Biochemist: The target is an HTH GntR-type domain-containing protein from Bacillota, possibly just one domain of it. The site is a patch of helices and adjoining loops, and the binder is a 66-residue minibinder.

Target sequence: MEQKAALPVDKAYEYIKTRIMDGRFHPSQKLIENDLAQSIGASRNTIKKALLKLEQENLVILEPNKGAKIKAFELQEIKNYLEIREVLEGAILRRTAKTISTSDIKALEDLIEQMKEFAASNNLNGYSQCNQQFHEIIYRASENQEAVALVKQIKTQLQRLQLRTNLVPGRIEQSIQEHQQILAALKANDGSAAQKAVIAHITHLRETIDANYQQLI

Starting binder: MSEEQRKLRRQYFKYALQYAKTGKEELLEEIKKIIKKLLKANGREKYYDKWISNFLENVKILKKNQ

Computed backbone of the complex, before any changes:
Amino acid sequence: MEQKAALPVDKAYEYIKTRIMDGRFHPSQKLIENDLAQSIGASRNTIKKALLKLEQENLVILEPNKGAKIKAFELQEIKNYLEIREVLEGAILRRTAKTISTSDIKALEDLIEQMKEFAASNNLNGYSQCNQQFHEIIYRASENQEAVALVKQIKTQLQRLQLRTNLVPGRIEQSIQEHQQILAALKANDGSAAQKAVIAHITHLRETIDANYQQLI
Amino acid sequence: MSEEQRKLRRQYFKYALQYAKTGKEELLEEIKKIIKKLLKANGREKYYDKWISNFLENVKILKKNQ
Repeated sequence: MEQKAALPVDKAYEYIKTRIMDGRFHPSQKLIENDLAQSIGASRNTIKKALLKLEQENLVILEPNKGAKIKAFELQEIKNYLEIREVLEGAILRRTAKTISTSDIKALEDLIEQMKEFAASNNLNGYSQCNQQFHEIIYRASENQEAVALVKQIKTQLQRLQLRTNLVPGRIEQSIQEHQQILAALKANDGSAAQKAVIAHITHLRETIDANYQQLI
Repeated sequence: MSEEQRKLRRQYFKYALQYAKTGKEELLEEIKKIIKKLLKANGREKYYDKWISNFLENVKILKKNQ
């Protein structure tokens, strides 16, 4: 990290969040305040403040006088969050299709070609990074940044599960086709088609998770 | 996609998860056989070595994100 100086709470927060996001801290894993304090080199009060920030982001559940537990989502809860994403991302895409720049469309085209190459070589990390960049371009082009913020919060909470869906047979191939449909709608400046395409993309993700949940957890 | 390819893909998914849990080399050998067939059917034989190398990296992700 190239930060000059960070508050102790921010350092503890980033330490813990990084380990949640990369899976070193597993769903339902218990985090003990004293153990974190020793590992990070921070006071217990600093750890409590960092855990509170993580709870506000729905990444942990605080356990009074003990620490926290990593949030583990139940299947119905995941499906409900994806339903919310359908509505919000549909609204984002409908408006963005009318205003997205030709340079952004070109970048989206290049990302789809990279996704195909990573998929062909079974590079799931590269594929996932391209997928993230594809959606980030669309989000930055959006006039509705309030909806974008809510979508990003949900995606952060479910990131580990989404990554694992790429292992389900046929999902990557289906996802590339879905991204191509989104791109086609954006190139046509067709808000209704873009809305439908992104809703279908998320619906297919929800269906994949529903059908394979036990293997993915 | 053919029915045979769909069956092979389901077998791959099952064996890949079992390999990530157990590390049994006979599962890896079965996975290699399946992948050779699937890549050949799609004209992608040149990806075989890279595909398997990336599979082993993906297994690390499966273990961390259980």

How do they meet?

Structural biologist: Binder helix 1 lies against the target around Pro169 and Gln215, while helix 3 runs from target Ala120 toward Arg160. All structures and outcomes here are computed predictions, untested by experiment.

Biochemist: Does N65Q improve binding?

Structural biologist: No, it is predicted to be roughly neutral. In helix 3, Asn65 hydrogen-bonds to target Arg160 and rests against Arg164. The longer glutamine only grazes them, so those contacts seem dispensable. We keep the starting design.

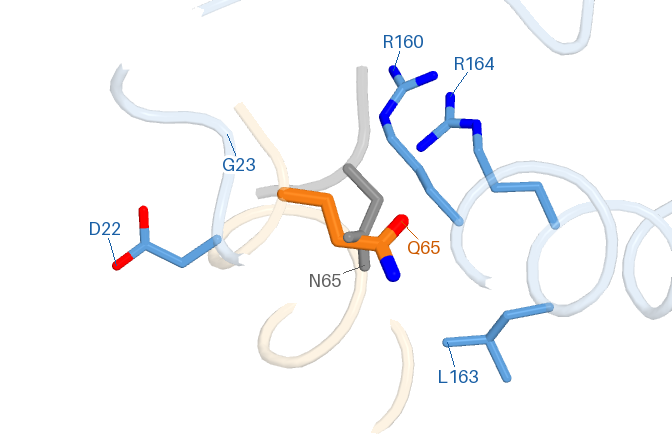
N65Q near target Arg160, Leu163 and Arg164, with the old side chain gray, the new one orange and target residues blue. These views use one predicted model apiece and draw its polar contacts as dashes; the text goes by what most predictions agree on, which may be fewer bonds.

Biochemist: Does F55I/L62M make the binder stick better?

Structural biologist: No, predicted binding is far worse. In helix 3, Phe55 only brushes target Asn122, while Leu62 sits against target Leu167. The mutant has no reliable placement, so I cannot describe new contacts or say which swap is responsible.

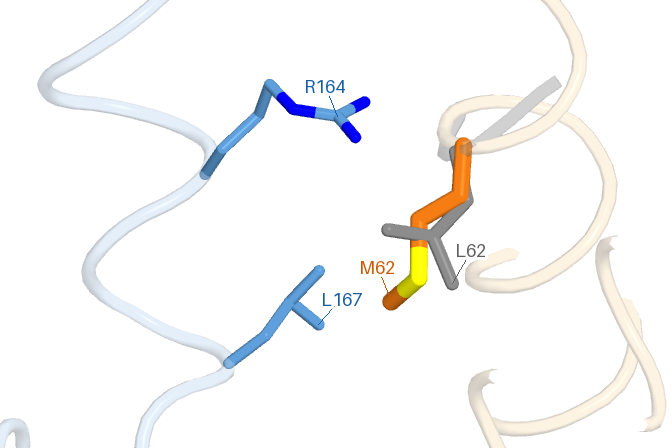
L62M beside target Arg164 and Leu167, with the mutant laid onto the earlier design's pose.

Biochemist: True or false: F13L makes it a weaker binder.

Structural biologist: True, it is predicted to weaken. Phe13, in helix 1, covers target Leu167, Val168, Pro169 and Gln215. Leucine makes no consistent contact, and the salt bridge from binder Arg9 to target Glu173 also disappears. Leucine may be too short for this largely nonpolar patch.

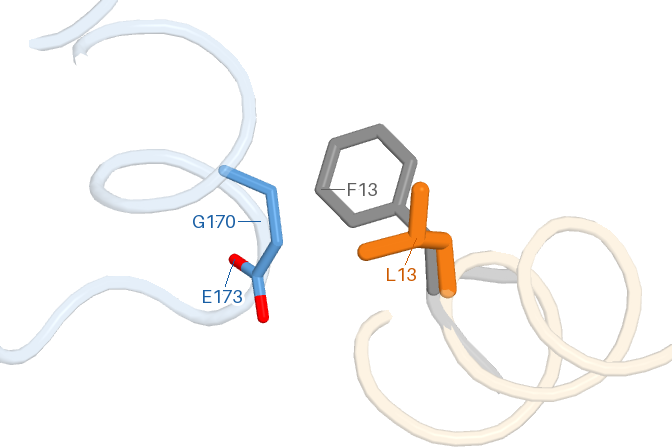
F13L with target Gly170 and Glu173, the old binder laid onto the new pose.

Biochemist: Does R6Y impair binding?

Structural biologist: No, it improves predicted binding. Arg6, in helix 1, has no steady partner, whereas tyrosine lies against target Pro169, and aromatic rings generally pair well with proline. Binder Arg10 also gains contact with Pro169 and a hydrogen bond to target Asn212, and binder Tyr12 bonds to target Asn122. Binder Tyr47 leaves the target and Asn58 loses a hydrogen bond, but this becomes the best design so far.

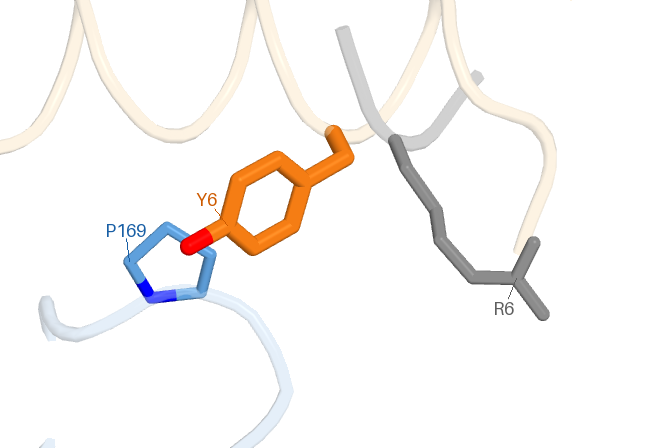
R6Y beside target Pro169.

Biochemist: If we add I61K to that design, do we lose affinity?

Structural biologist: Yes, predicted affinity falls sharply. Ile61, in helix 3, nestles against target Leu124, Asn125 and Leu163. Lysine keeps the last two but loses Leu124, and binder Arg44 loses its hydrogen bond to the backbone of target Ala120. A charged side chain probably suits this leucine-lined spot poorly.

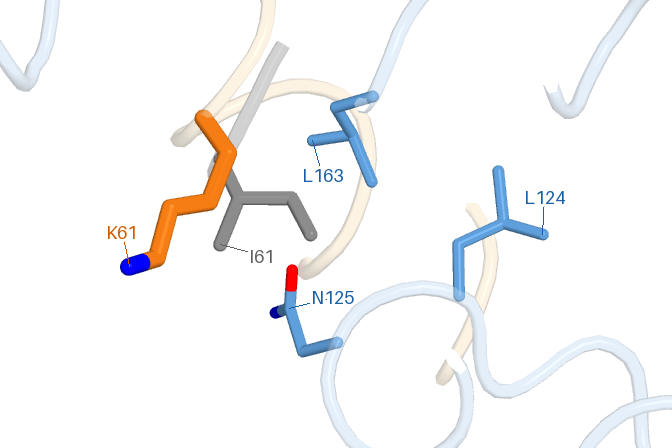
I61K among target Leu124, Asn125 and Leu163.

Biochemist: How does R9Y/R44F bind compared with the best design so far?

Structural biologist: Much more weakly, by prediction. At position 9 in helix 1, tyrosine still touches target Pro169 but cannot reproduce arginine's salt bridge to Glu173. In helix 3, Phe44 drops Arg44's bond to target Ala120 and finds no stable partner. Binder Trp51 and Tyr12 lose contacts too. Either swap could contribute.

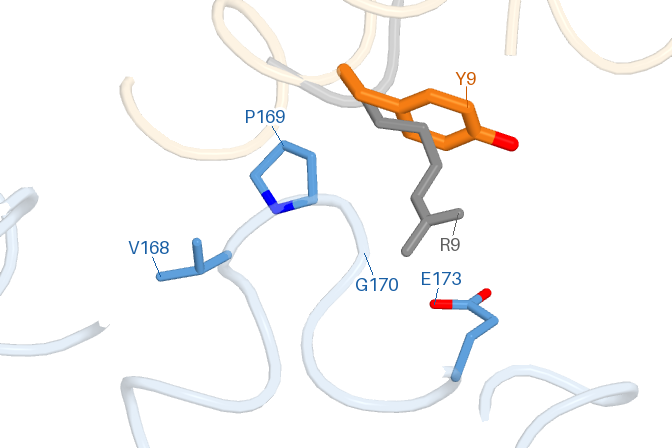
R9Y near target Pro169 and Glu173.

Biochemist: Does R9Q alone improve binding?

Structural biologist: No, it makes predicted binding far worse. Glutamine keeps the contact with target Pro169 but has no charge to pair with Glu173. Binder Tyr12, Leu17 and Arg44 also lose contacts, suggesting that Arg9 helps hold the wider interface in position.

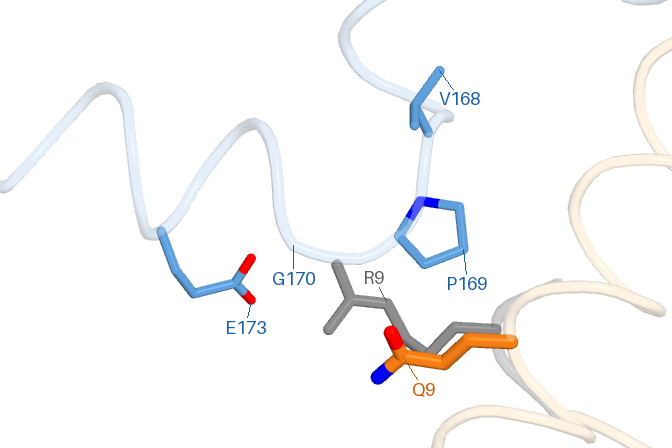
R9Q near target Pro169 and Glu173.

Biochemist: Would R9N/L17M make it stick better?

Structural biologist: No, binding is predicted to worsen. Asn9 touches target Pro169 without the salt bridge. Further along helix 1, Met17 trades leucine's contacts with target Arg164 and Leu167 for Leu216. Binder Tyr6 also comes off Pro169. The missing charge is a plausible cause, though this pair cannot establish it.

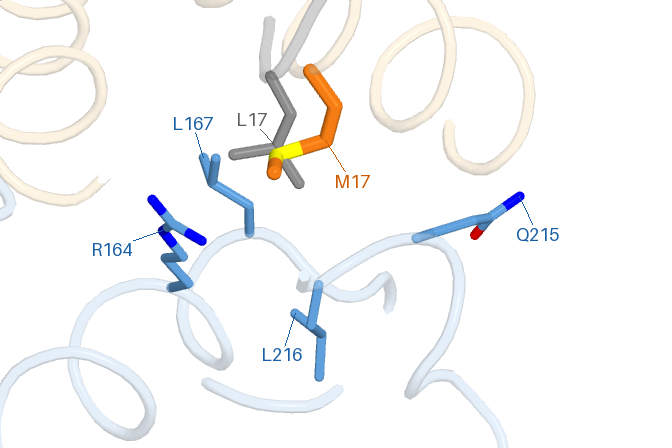
L17M among target Arg164, Leu167 and Leu216.

Biochemist: True or false: I61W weakens the binder.

Structural biologist: True, it is expected to bind more weakly. Tryptophan retains isoleucine's partners, target Leu124, Asn125 and Leu163, and adds a contact with Ser128 and a hydrogen bond to Asn125. Those contacts don't explain the decline, although the bulky ring may fit awkwardly.

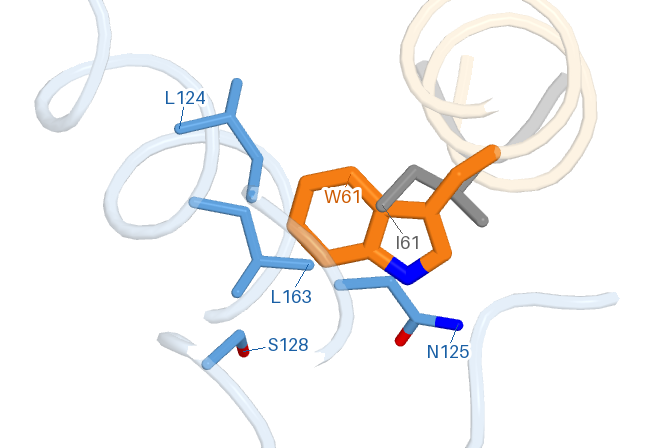
I61W among target Leu124, Asn125, Ser128 and Leu163.

Biochemist: Does L17M/Q66N impair binding?

Structural biologist: No, predicted binding is left about intact. This time Met17 keeps target Arg164 and Leu167 while reaching Leu216, so methionine seems an acceptable hydrophobic substitute. At the binder's tail, both Gln66 and Asn66 merely skim the target. Neither swap is carried forward.

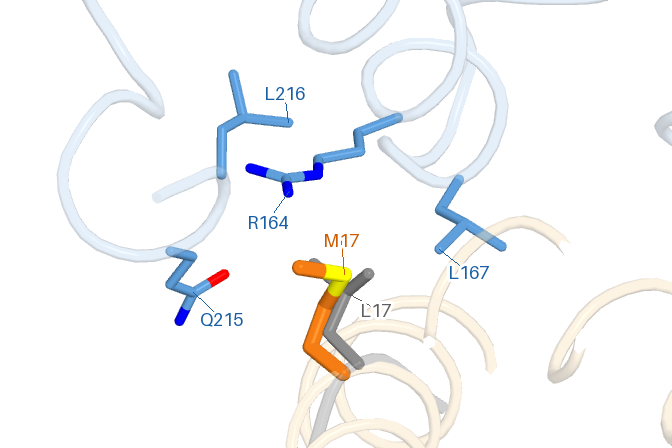
L17M with target Arg164, Leu167, Gln215 and Leu216.

Biochemist: If we make M1Y/N65F, do we lose affinity?

Structural biologist: No, predicted affinity stays about level. At the binder's N-terminus, Met1 hardly touches the target, whereas Tyr1 lies along target Pro169 and hydrogen-bonds to the Gly170 backbone and Glu173. Binder Arg9 loses its salt bridge, so tyrosine may just be standing in for it. Phe65 keeps asparagine's contacts with target Arg160 and Leu163 and adds Gln159, but loses a backbone hydrogen bond to Arg164. The pair is not retained.

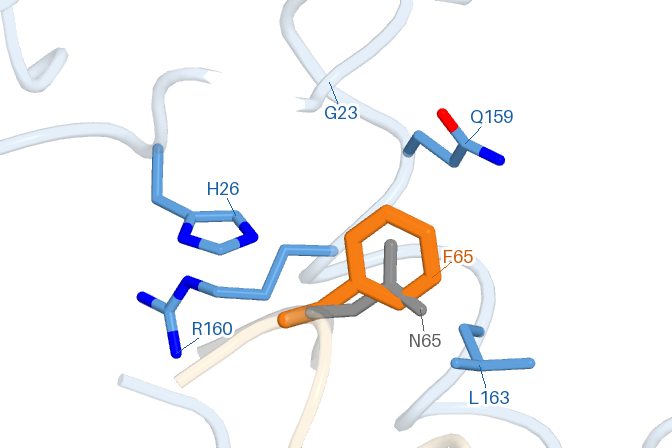
N65F near target Gln159, Arg160 and Leu163.

Biochemist: Describe how R9H/F13L binds relative to the best design so far.

Structural biologist: It is predicted to bind far more weakly. The swaps remove Arg9's charge pairing with target Glu173 and Phe13's broad coverage, from target Leu167 across to Leu216. The mutant's position is too uncertain to assign contacts, or to divide the blame.

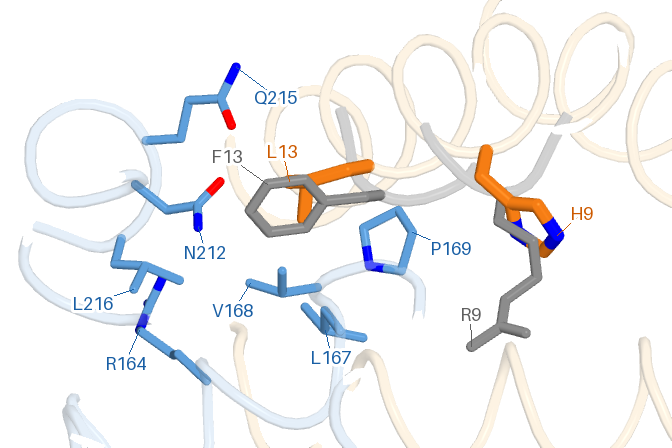
F13L and R9H with target Leu167, Val168, Pro169 and Gln215.

Biochemist: Does R9I improve binding?

Structural biologist: No, predicted binding is much worse. Arginine offers both a hydrocarbon stem for target Pro169 and a charged tip for Glu173. Isoleucine is short, branched and uncharged, and no dependable binding arrangement emerges.

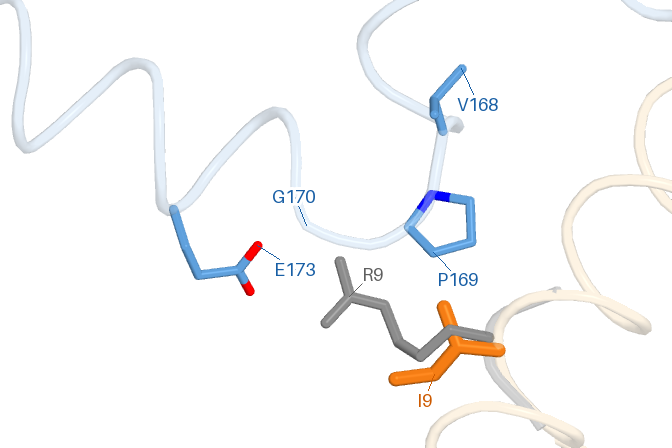
R9I near target Pro169 and Glu173.

Biochemist: Does Y47E/N65F help it stick?

Structural biologist: Yes, it improves predicted binding. In helix 3, Tyr47 has no lasting contact, and Glu47 only grazes target Ala120. Phe65 again gives up the backbone bond to target Arg164, but spreads across His26, Gln159, Arg160 and Leu163. That broader packing could help, yet N65F with M1Y was neutral, and neither swap appears alone. Both enter the best design so far.

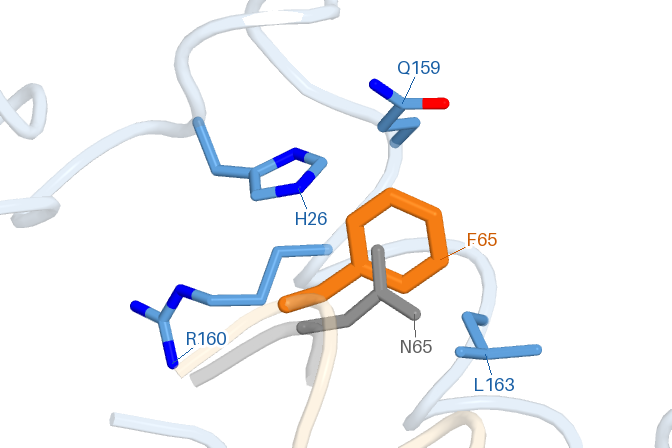
N65F among target His26, Gln159, Arg160 and Leu163.

Biochemist: True or false: adding F13M weakens it.

Structural biologist: False; predicted binding barely shifts. Methionine keeps target Leu167, Val168 and Gln215, while giving up Pro169, Asn212 and Leu216. Its long, flexible chain may reach where leucine could not, though F13L was made in an earlier design. Phe13 stays.

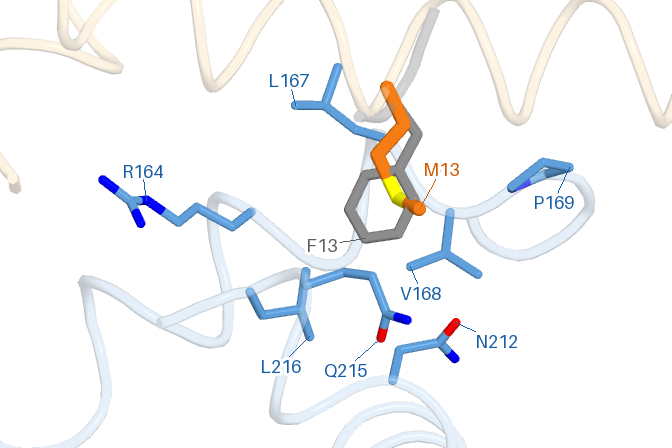
F13M with target Leu167, Val168, Pro169 and Gln215.

Biochemist: Does R9L impair binding?

Structural biologist: Yes, predicted binding is impaired. Leucine preserves the contact with target Pro169 but loses the salt bridge to Glu173. Binder Lys21 gains a hydrogen bond to the backbone of target Ile217, apparently without making up the difference.

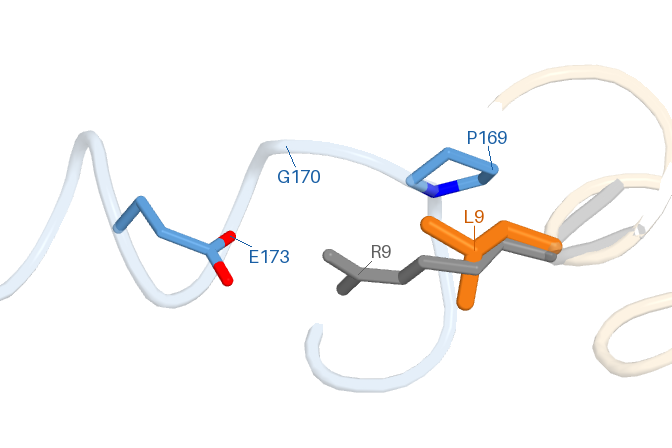
R9L near target Pro169, Gly170 and Glu173.

Biochemist: Which design comes out best overall?

Structural biologist: The one carrying R6Y/Y47E/N65F. It is predicted to bind far better than the start, with a confidently modelled interface.

Final binder: MSEEQYKLRRQYFKYALQYAKTGKEELLEEIKKIIKKLLKANGREKEYDKWISNFLENVKILKKFQ

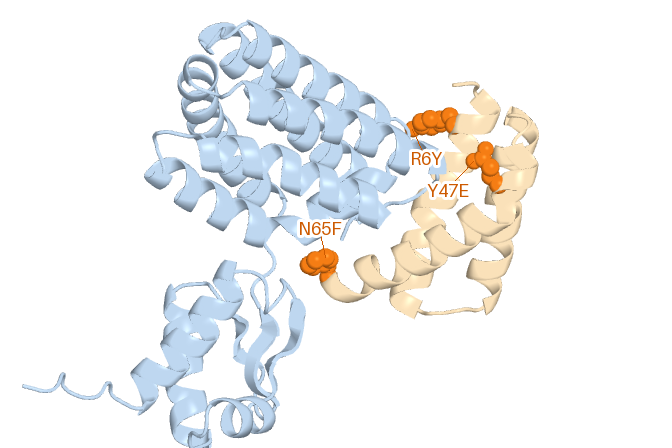
The whole final complex, with the target pale blue, the binder pale orange and side chains that differ from the start as orange spheres.

Biochemist: So what does this target want from a binder?

Structural biologist: On binder helix 1, the predictions favor tyrosine at position 6 against target Pro169, and arginine at 9 to touch that proline and pair with Glu173. Position 13 needs a hydrophobic side chain with reach, phenylalanine or methionine, over target Leu167, Val168 and Gln215. Position 17 appears to accept leucine or methionine.

On helix 3, they favor a compact hydrophobe like isoleucine at 61, between target Leu124 and Leu163, with binder Leu62 alongside. Phenylalanine at 65, against target His26, Gln159, Arg160 and Leu163, is favored in combination with glutamate at 47. Binder Arg44, Trp51, Asn54 and Asn58 hydrogen-bond along the target stretch from Ala120 to Leu124, though none was varied alone.

The predictions argue against replacing Arg9, since every mutant that does so fares worse, and against leucine at 13, lysine or tryptophan at 61, and the F55I/L62M pair. They also caution that a design with extra contacts is not always predicted to bind more tightly.